# Minibinder design review: a TNase-like domain-containing protein from Bacteriovoracales

Target sequence: MTKIKLLLLALLQLSIYAISFEGKVLYIHDGDTMTVYSDFLGKKKNIRMLGIDTPEVNFNGNTQGQISLDARDFLRSLVPIGSMVTIDLGRDGDLNTRRLLGTVLYKGQDINYEMLKSGLAVPYFIEPFDKEIMYKYMEISERVFLEEIGLYALDVQLPYEFRMSVQNRVGTNYVGDLKTKILYSPEDGHLVPPYRRLFIRSFERAMQLGYKLFTK

Starting binder sequence: MARDPYASGSDGYWMFRAYRESKGSDDPAELRAYRAYRDAERDYDAEYHRYKRRERRGEATDDDDRRLDRAVDDYMRASDRFEAAYRRNRRRR

A model of the two together, with the target as the first chain:
Amino acid sequence: MTKIKLLLLALLQLSIYAISFEGKVLYIHDGDTMTVYSDFLGKKKNIRMLGIDTPEVNFNGNTQGQISLDARDFLRSLVPIGSMVTIDLGRDGDLNTRRLLGTVLYKGQDINYEMLKSGLAVPYFIEPFDKEIMYKYMEISERVFLEEIGLYALDVQLPYEFRMSVQNRVGTNYVGDLKTKILYSPEDGHLVPPYRRLFIRSFERAMQLGYKLFTK
Amino acid sequence: MARDPYASGSDGYWMFRAYRESKGSDDPAELRAYRAYRDAERDYDAEYHRYKRRERRGEATDDDDRRLDRAVDDYMRASDRFEAAYRRNRRRR
Repeated sequence: MTKIKLLLLALLQLSIYAISFEGKVLYIHDGDTMTVYSDFLGKKKNIRMLGIDTPEVNFNGNTQGQISLDARDFLRSLVPIGSMVTIDLGRDGDLNTRRLLGTVLYKGQDINYEMLKSGLAVPYFIEPFDKEIMYKYMEISERVFLEEIGLYALDVQLPYEFRMSVQNRVGTNYVGDLKTKILYSPEDGHLVPPYRRLFIRSFERAMQLGYKLFTK
Repeated sequence: MARDPYASGSDGYWMFRAYRESKGSDDPAELRAYRAYRDAERDYDAEYHRYKRRERRGEATDDDDRRLDRAVDDYMRASDRFEAAYRRNRRRR
């Protein structure tokens, strides 16, 4: 009886906690992407840092230039090769994908947040997204914007727009303004300040979230 | 640039500042450690990409894994020595 209750309590505790693992940093590719080795998984995993976007070092053979190397080098300074980091995938994490989306934790710091604070990353939110993290990242990025730090002081194409341009594609997601709750069509998303854009695939979902369609 | 994002002085920023400041250092030990770290960075980049090419071709072995682990250790040692030299020189100034 007591052993069964302890087992059930342990299983309940696992169901409450976010999925996370420790990994050794093996390579940092750019300001939002690294490769780690996980003893837990017995393999290497590519980590895309959730909720942030940095200038592209190499996207289909195209680069955003020196600013992309600055962002990469800054991330390398925060979590040097060989560092043991925690990768937090959240409650909805999927360990089986080729590329894991997560928050990098190191020495008690949220490294995704530190990249935003540096001004070398911009927020990048695709619905569904954890609201607590989203507003935390928006708040620091608004401060960074107002202080004209990093990317916000430069005339640099946003990484998302760069990727679309390189692929000769246009965005298909609606863009919600996190502050005003106004929803913009894909072609009007640029009207939302870059630090408060939520990309929403479904119009119906945007309505459920309380957005109102932009009308002139 | 209106503001330097690296002005905070947090421990996370010291390495990035060291990267930019130490190449012109007048302290011989700091400059030597900086150059060793840059060499280790270049060497590690080559080792990592060698490993990835072999892995992609299905040729990677346990020996390749051990080789990459040694490259990580070499990089970490150079990084630790550079940090120590940089911080020591700053305490003296």

All structures and binding outcomes here were predicted by computation, and none was measured.

## Round 1: Y37F

Y37F removed a hydroxyl from a residue in the binder's helix 2 that had no consistent contact with the target. By the model's reckoning, the variant bound more strongly than the starting design, and it became the template for further mutations. F37 made no consistent contact either, so the interface did not explain the gain.

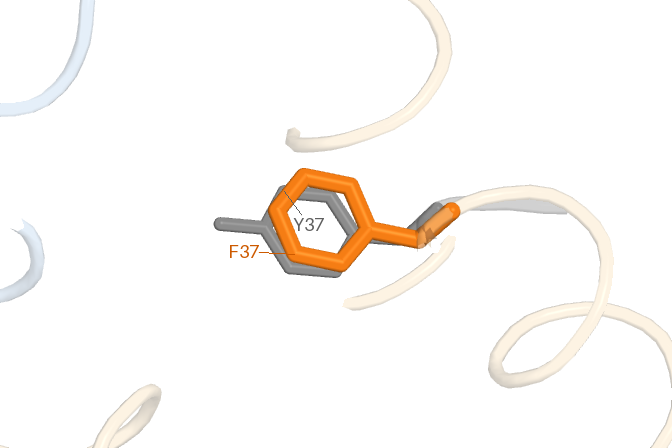
Y37F, with the old side chain gray and the new one orange; target residues, blue in close-ups, are too distant to appear here. The close-ups each come from a single predicted structure, whose polar contacts are dashed; the text follows the consensus of the predictions, so the two can differ.

## Round 2: M15I/E55D

Binder M15, in helix 1, lay against target S77 and P80, while E55, in helix 2, formed a salt bridge with target K44. M15I/E55D was predicted to destabilize the complex severely and was dropped. The binder could no longer be placed reliably, leaving no new contacts to interpret and no way to separate the two mutations.

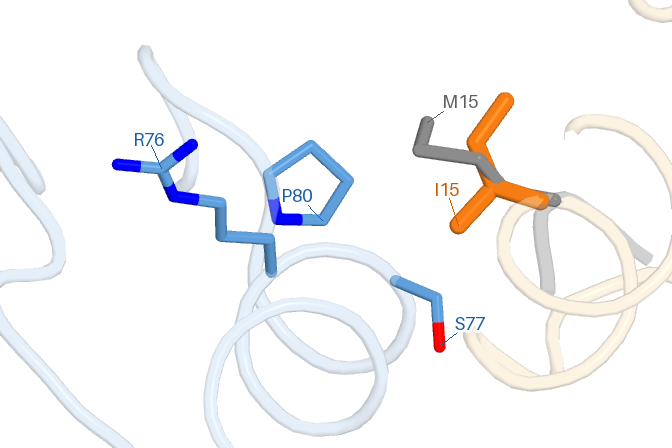
M15I overlaid on the template's pose, with target R76, S77 and P80.

## Round 3: Y13L/Y19K/Y48W/Y75M

This round replaced four binder tyrosines. In helix 1, Y13 touched target F74 and L78 and hydrogen-bonded to E114, while Y19 met target D73. Y48 in helix 2 covered target L26, Y27 and H29, and Y75 in helix 3 rested on target I81.

Predicted engagement fell far below that of the template, which was retained. No dependable binding mode emerged, perhaps because aromatic contacts on all three helices had changed together.

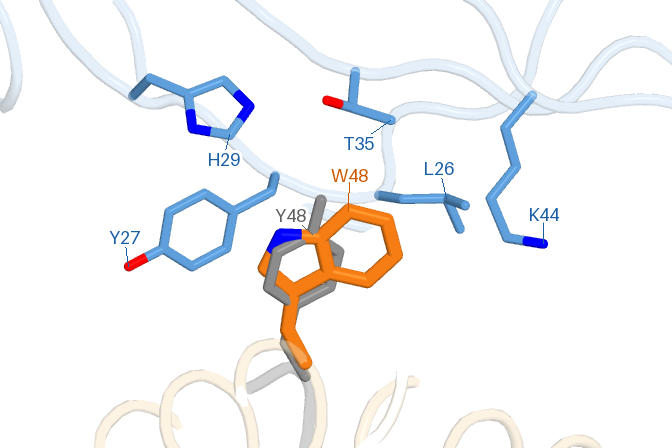
Y48W superimposed on the template's pose, beside target L26, Y27, H29, T35 and K44.

## Round 4: P5F/Y13K

Binder P5, in the N-terminal loop, touched target S118 and I149, and Y13 engaged target F74, L78 and E114. P5F/Y13K loosened the modelled hold on the target and was not kept.

F5 met target G150 instead. K13 still lay along target F74 and L78 and formed a salt bridge with E114, but binder Y6 lost target S118 and binder M15 lost target P80. The new charge pair apparently did not offset the disturbed packing.

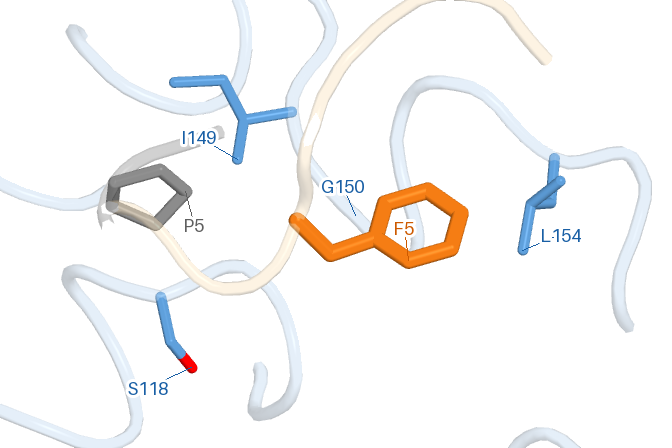
P5F with target S118, I149, G150 and L154, the template overlaid on the variant's pose.

## Round 5: F16E/Y44N

Binder F16, in helix 1, leaned on target F74. Y44, in helix 2, touched target L26 and I81 and hydrogen-bonded to the L26 backbone. With F16E/Y44N, the complex was expected to be far less stable, so the template stood. The binder's position became uncertain, plausibly because two polar side chains were poor replacements for rings covering hydrophobic surface.

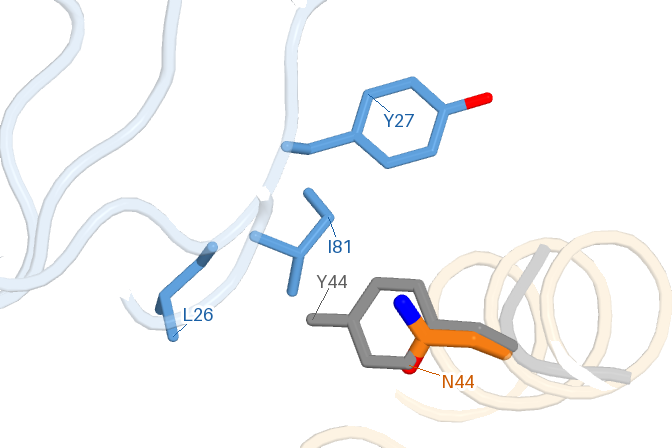
Y44N placed on the template's pose, near target L26, Y27 and I81.

## Round 6: R3N/Y48V

Binder R3, in the loop, formed a salt bridge with target E147, and Y48 spanned target L26, Y27 and H29. The calculation placed R3N/Y48V below the template, and it was set aside.

N3 only grazed target E147 and E148, and V48 reached only target Y27. The binder shifted, its P5 moving from target I149 to G150 and its Y6 from target F74 and S118 to D70. Valine was probably too small for the tyrosine's patch, though the lost salt bridge may also have mattered.

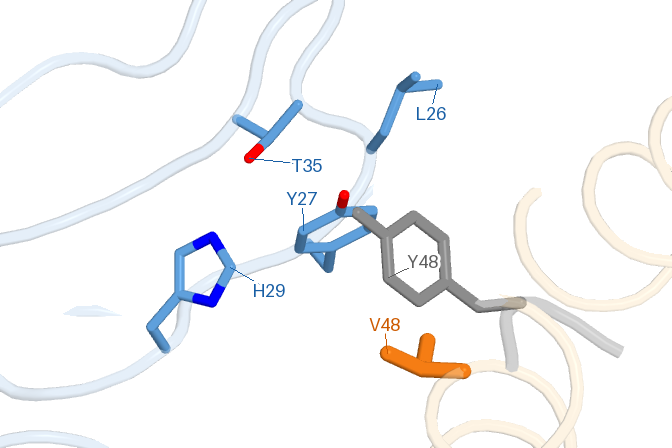
Y48V with target L26, Y27, H29 and T35.

## Round 7: D4E/M15I/E55D/M76R

Binder loop residue D4 had no regular partner, M15 touched target S77 and P80, E55 paired with target K44, and M76 in helix 3 lay on target G82. The model judged D4E/M15I/E55D/M76R a stronger binder, and all four mutations entered the template.

Binder R76 hydrogen-bonded to target S83 and the I81 backbone. I15 kept target S77, D55 kept the bridge to target K44, and E4 brushed target I149. Binder F16 gained target D70, while Y44 lost its packing against target L26. Arginine's ability to reach exposed oxygens was a plausible source of the gain, though it was not isolated. M15I/E55D had fared badly in round 2, so that pair's effect evidently depended on context.

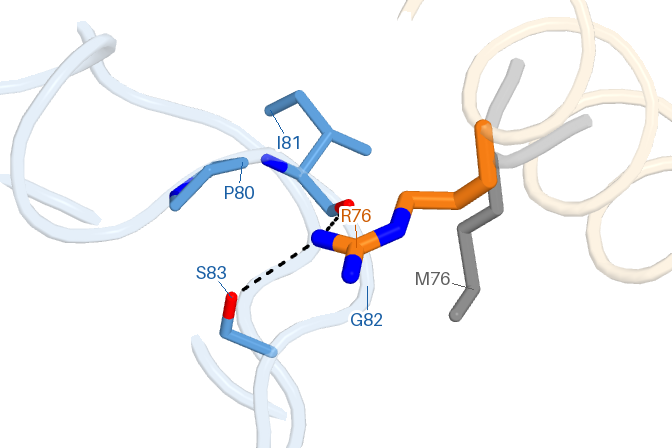
M76R with target P80, I81, G82 and S83.

## Round 8: S8L/Y75M

Binder loop residue S8 made no lasting contact, whereas Y75 rested on target I81. S8L/Y75M greatly destabilized the predicted complex and was discarded. No trustworthy arrangement remained to inspect. Y75M had also featured in round 3, suggesting that the ring mattered, but it was never tried alone.

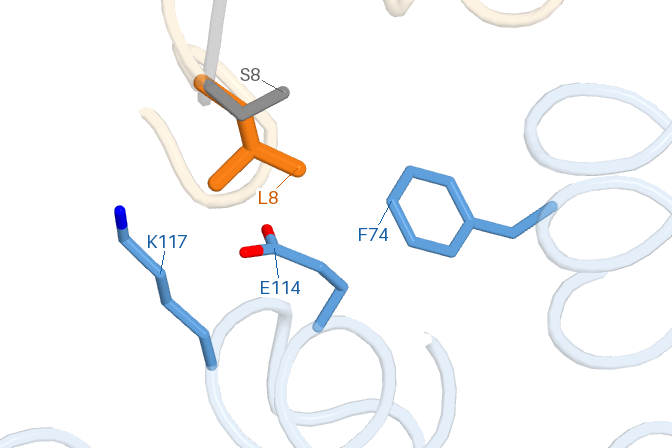
S8L with target F74, E114 and K117.

## Round 9: V72R

V72R put a long, charged side chain into the binder's helix 3, where valine had sat against target I81. Computed engagement was sharply reduced, and the template kept V72. The model found no convincing placement. This loss belonged to a single mutation, and arginine was likely too large or too polar for a close hydrophobic contact.

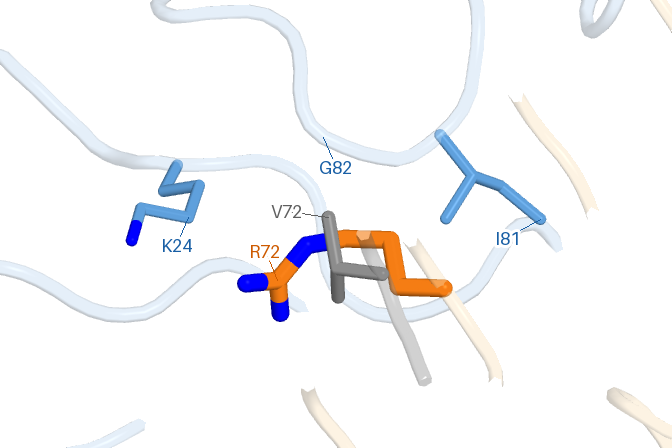
V72R with target K24, I81 and G82.

## Round 10: I15F/F16Y/Y19F/F37Y

Binder I15 touched target S77, F16 spanned target D70, D73 and F74, and Y19 met target D73; binder F37 had no regular partner. I15F/F16Y/Y19F/F37Y left the predicted hold looser and was not adopted.

F15 and F19 kept their predecessors' partners, but Y16 retained only target F74, and binder E41 came near the like-charged target D73. The narrower contact and the repulsion could both have contributed, as could reversing the mutation from round 1.

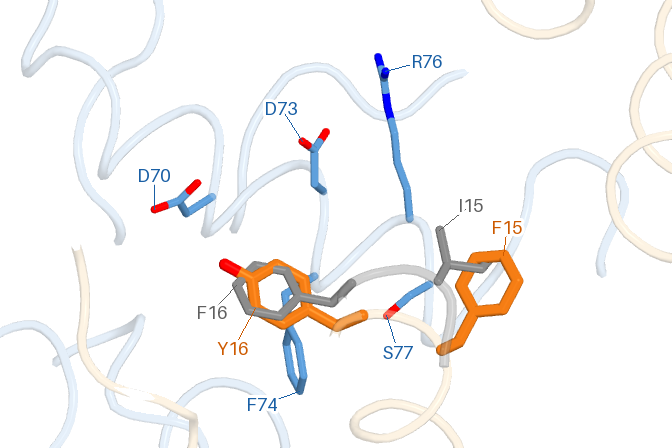
F16Y and I15F with target D70, D73, F74, R76 and S77.

## Round 11: I15W/R76K

Binder I15 lay against target S77, and binder R76 hydrogen-bonded to target I81 and S83. On acquiring I15W/R76K, the binder was expected to form a much less stable complex, so neither mutation was kept.

W15 still touched target S77, but K76 merely rested on target G82, and binder Y19 lost target D73. Lysine preserved the charge without the hydrogen bonds, hinting that arginine's geometry mattered. The bulky tryptophan may also have disturbed helix 1.

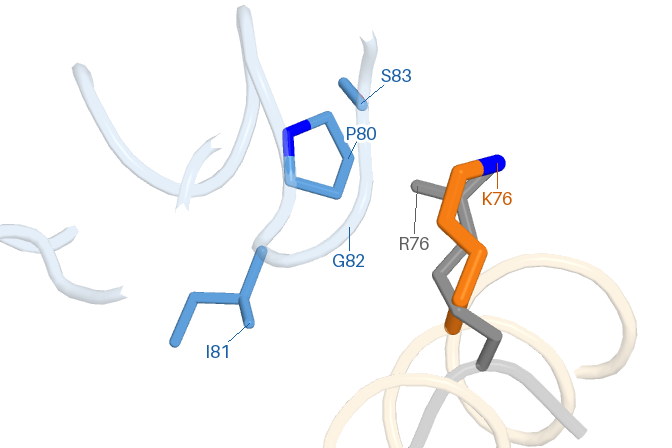
R76K beside target P80, I81, G82 and S83.

## Round 12: R3N/Y48L

In this template, binder R3 lay against target E148 and I149, and Y48 still covered target L26, Y27 and H29. The prediction put R3N/Y48L far below the template, which stayed in place.

N3 had no consistent contact and L48 touched only target Y27. The binder shifted, and its D45 traded a hydrogen bond to target Y27 for a salt bridge with target R76. Leucine, like valine, seemed unable to replace the broad ring, although both were tried only alongside R3N.

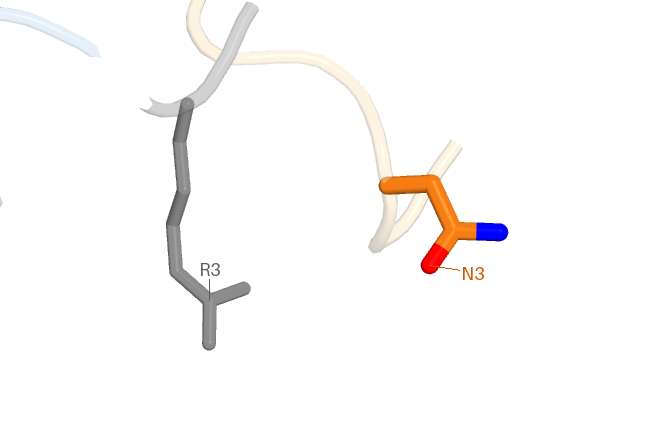
R3N, with the template overlaid on the variant's pose and no target residue near enough to draw.

## Round 13: E4K/D55N/V72F/R76L

Binder E4 grazed target I149, D55 paired with target K44, V72 touched target I81, and binder R76 hydrogen-bonded to target I81 and S83. By the model's estimate, E4K/D55N/V72F/R76L bound far more weakly, and it was dropped. Its orientation was unresolved. Crowding at position 72 and the removal of charged groups at 55 and 76 were all plausible causes.

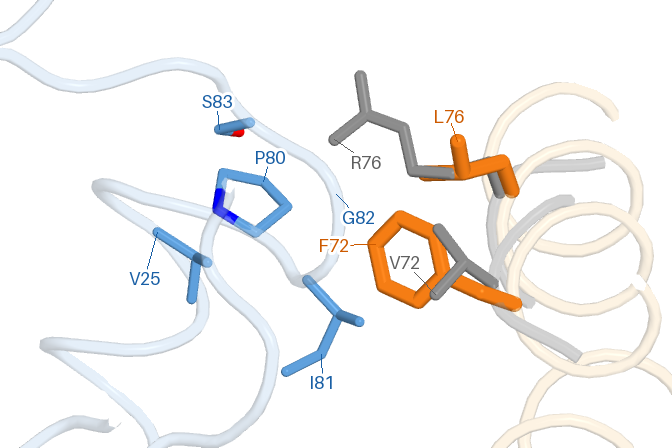
V72F and R76L overlaid on the template's pose, with target V25, P80, I81, G82 and S83.

## Round 14: R3K/F16D

Binder R3 touched target E148 and I149, and F16 lay across target D70, D73 and F74. R3K/F16D was computed to destabilize the complex greatly, leaving the template unchanged. No reliable contacts could be read. Like glutamate in round 5, aspartate would have replaced a ring with a negative charge near two target acids, a likely mismatch.

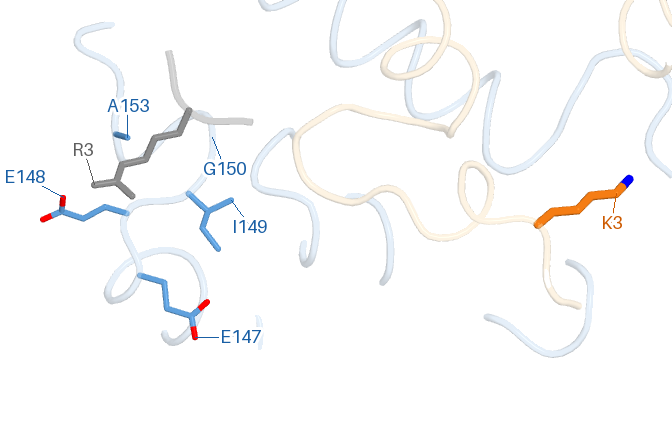
R3K superimposed on the template's pose, near target E147, E148, I149, G150 and A153.

## Round 15: E83L/R91A

E83L/R91A replaced two charged residues in the binder's helix 3, neither in regular contact with the target. Predicted engagement improved, and the variant became the template.

L83 and A91 also lacked regular partners. Elsewhere, binder Y19 gained target S77 and binder R38 formed a salt bridge with target D73, although binder E41 approached that same acid. The benefit was presumably indirect, perhaps through helix stability or packing within the binder.

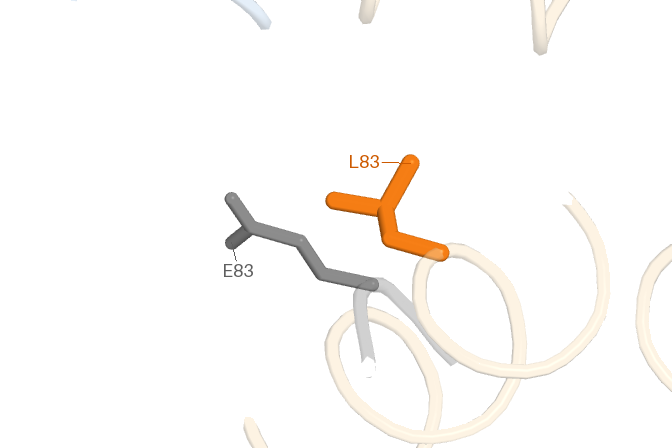
E83L, with no target residue close enough to show.

## Round 16: Y44L/D63R

Binder Y44 touched target Y27 and I81 and hydrogen-bonded to the L26 backbone, while D63, in the binder's helix 3, had no lasting contact. Y44L/D63R tightened the modelled hold and was carried forward.

L44 kept target Y27 and I81 without the hydrogen bond, and R63 found no regular partner. Binder Y48 gained a hydrogen bond to target H29 and packing against T35. Target K44 switched from binder D55 to D65, while binder R38 and D69 lost their salt bridges. Hydrophobic fit thus seemed sufficient at position 44, though either mutation could have produced the gain.

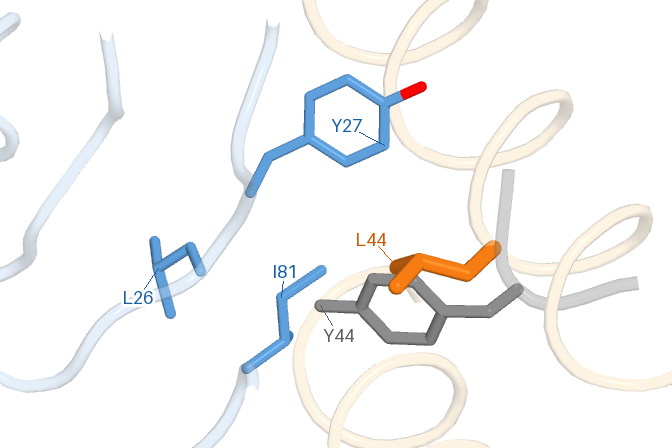
Y44L with target L26, Y27 and I81.

## Round 17: F16K/D73W

Binder F16 covered target D70, D73 and F74, and the binder's own D73, in helix 3, paired with target K24. With F16K/D73W, the complex was expected to be less stable, and the template was retained.

K16 formed a salt bridge with target D70 but lost the ring's other partners. W73 made no consistent contact, and binder D69 took over target K24. Even a complementary charge appeared not to replace phenylalanine's packing, though D73W may have shared responsibility.

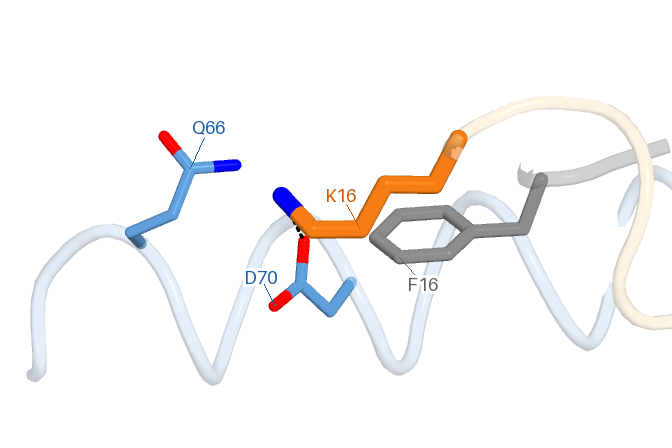
F16K with target Q66 and D70, the template overlaid on the variant's pose.

## Round 18: F16W/Y19K/L44M/D45F

Binder F16 touched target D70, D73 and F74, Y19 met target S77, and L44 contacted target Y27 and I81. Binder D45, in helix 2, lay against target Y27 and hydrogen-bonded to it. The calculation ranked F16W/Y19K/L44M/D45F far below the template, and it was discarded. Without a credible binding mode, added bulk and the removal of a hydrogen-bonding group remained only possible explanations.

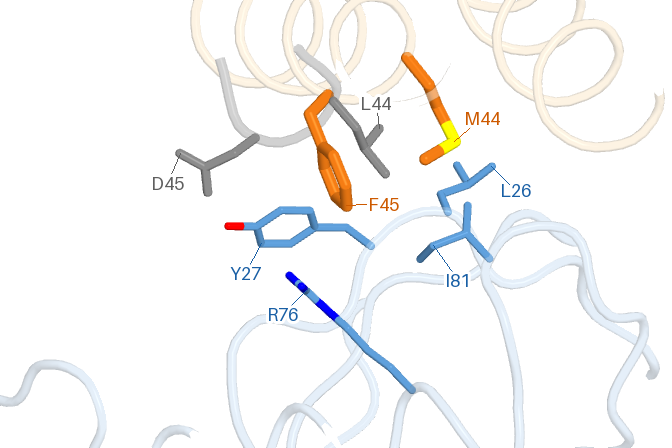
L44M and D45F placed on the template's pose, with target L26, Y27, R76 and I81.

## The final design

The best design came from round 16 and was predicted to bind far better than the start, with a confidently modelled interface. It carried D4E/M15I/Y37F/Y44L/E55D/D63R/M76R/E83L/R91A.

Final binder sequence: MAREPYASGSDGYWIFRAYRESKGSDDPAELRAYRAFRDAERDLDAEYHRYKRRDRRGEATDRDDRRLDRAVDDYRRASDRFLAAYRRNRARR

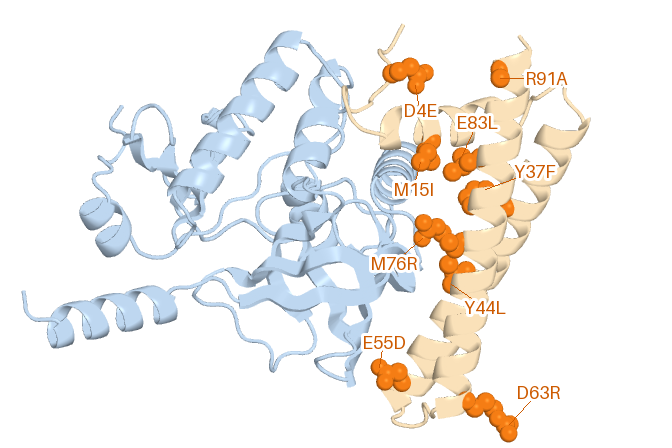
The final complex, with the target pale blue, the binder pale orange and side chains that differ from the start as orange spheres.

## What the predictions favored

The predictions favored hydrophobic cover for target I81, supplied by binder L44, a compact V72 and an aromatic Y75. Beside them, binder R76 lay against target P80 and hydrogen-bonded to S83. Along the target strands, binder Y48 offered a broad ring to target Y27, H29 and T35, hydrogen-bonding to the latter two, while binder D45 hydrogen-bonded to target Y27.

Against the target helix, the preferred residue at binder position 16 was phenylalanine, spanning target D70, D73 and F74, with binder I15 and Y19 on target S77. Complementary charges completed the interface: binder R20, E41, D55, D65 and D73 paired with target D70, R76, R98, K44 and K24, respectively. Positions outside the interface also counted, as Y37F and E83L/R91A showed.

The clearest thing to avoid was arginine at binder position 72. The predictions also disfavored every variant that replaced binder F16, Y48, Y75 or R76, with large losses whenever position 16 became acidic. Those replacements always came with other mutations, so the case for keeping each residue rested on a recurring pattern rather than an isolated test.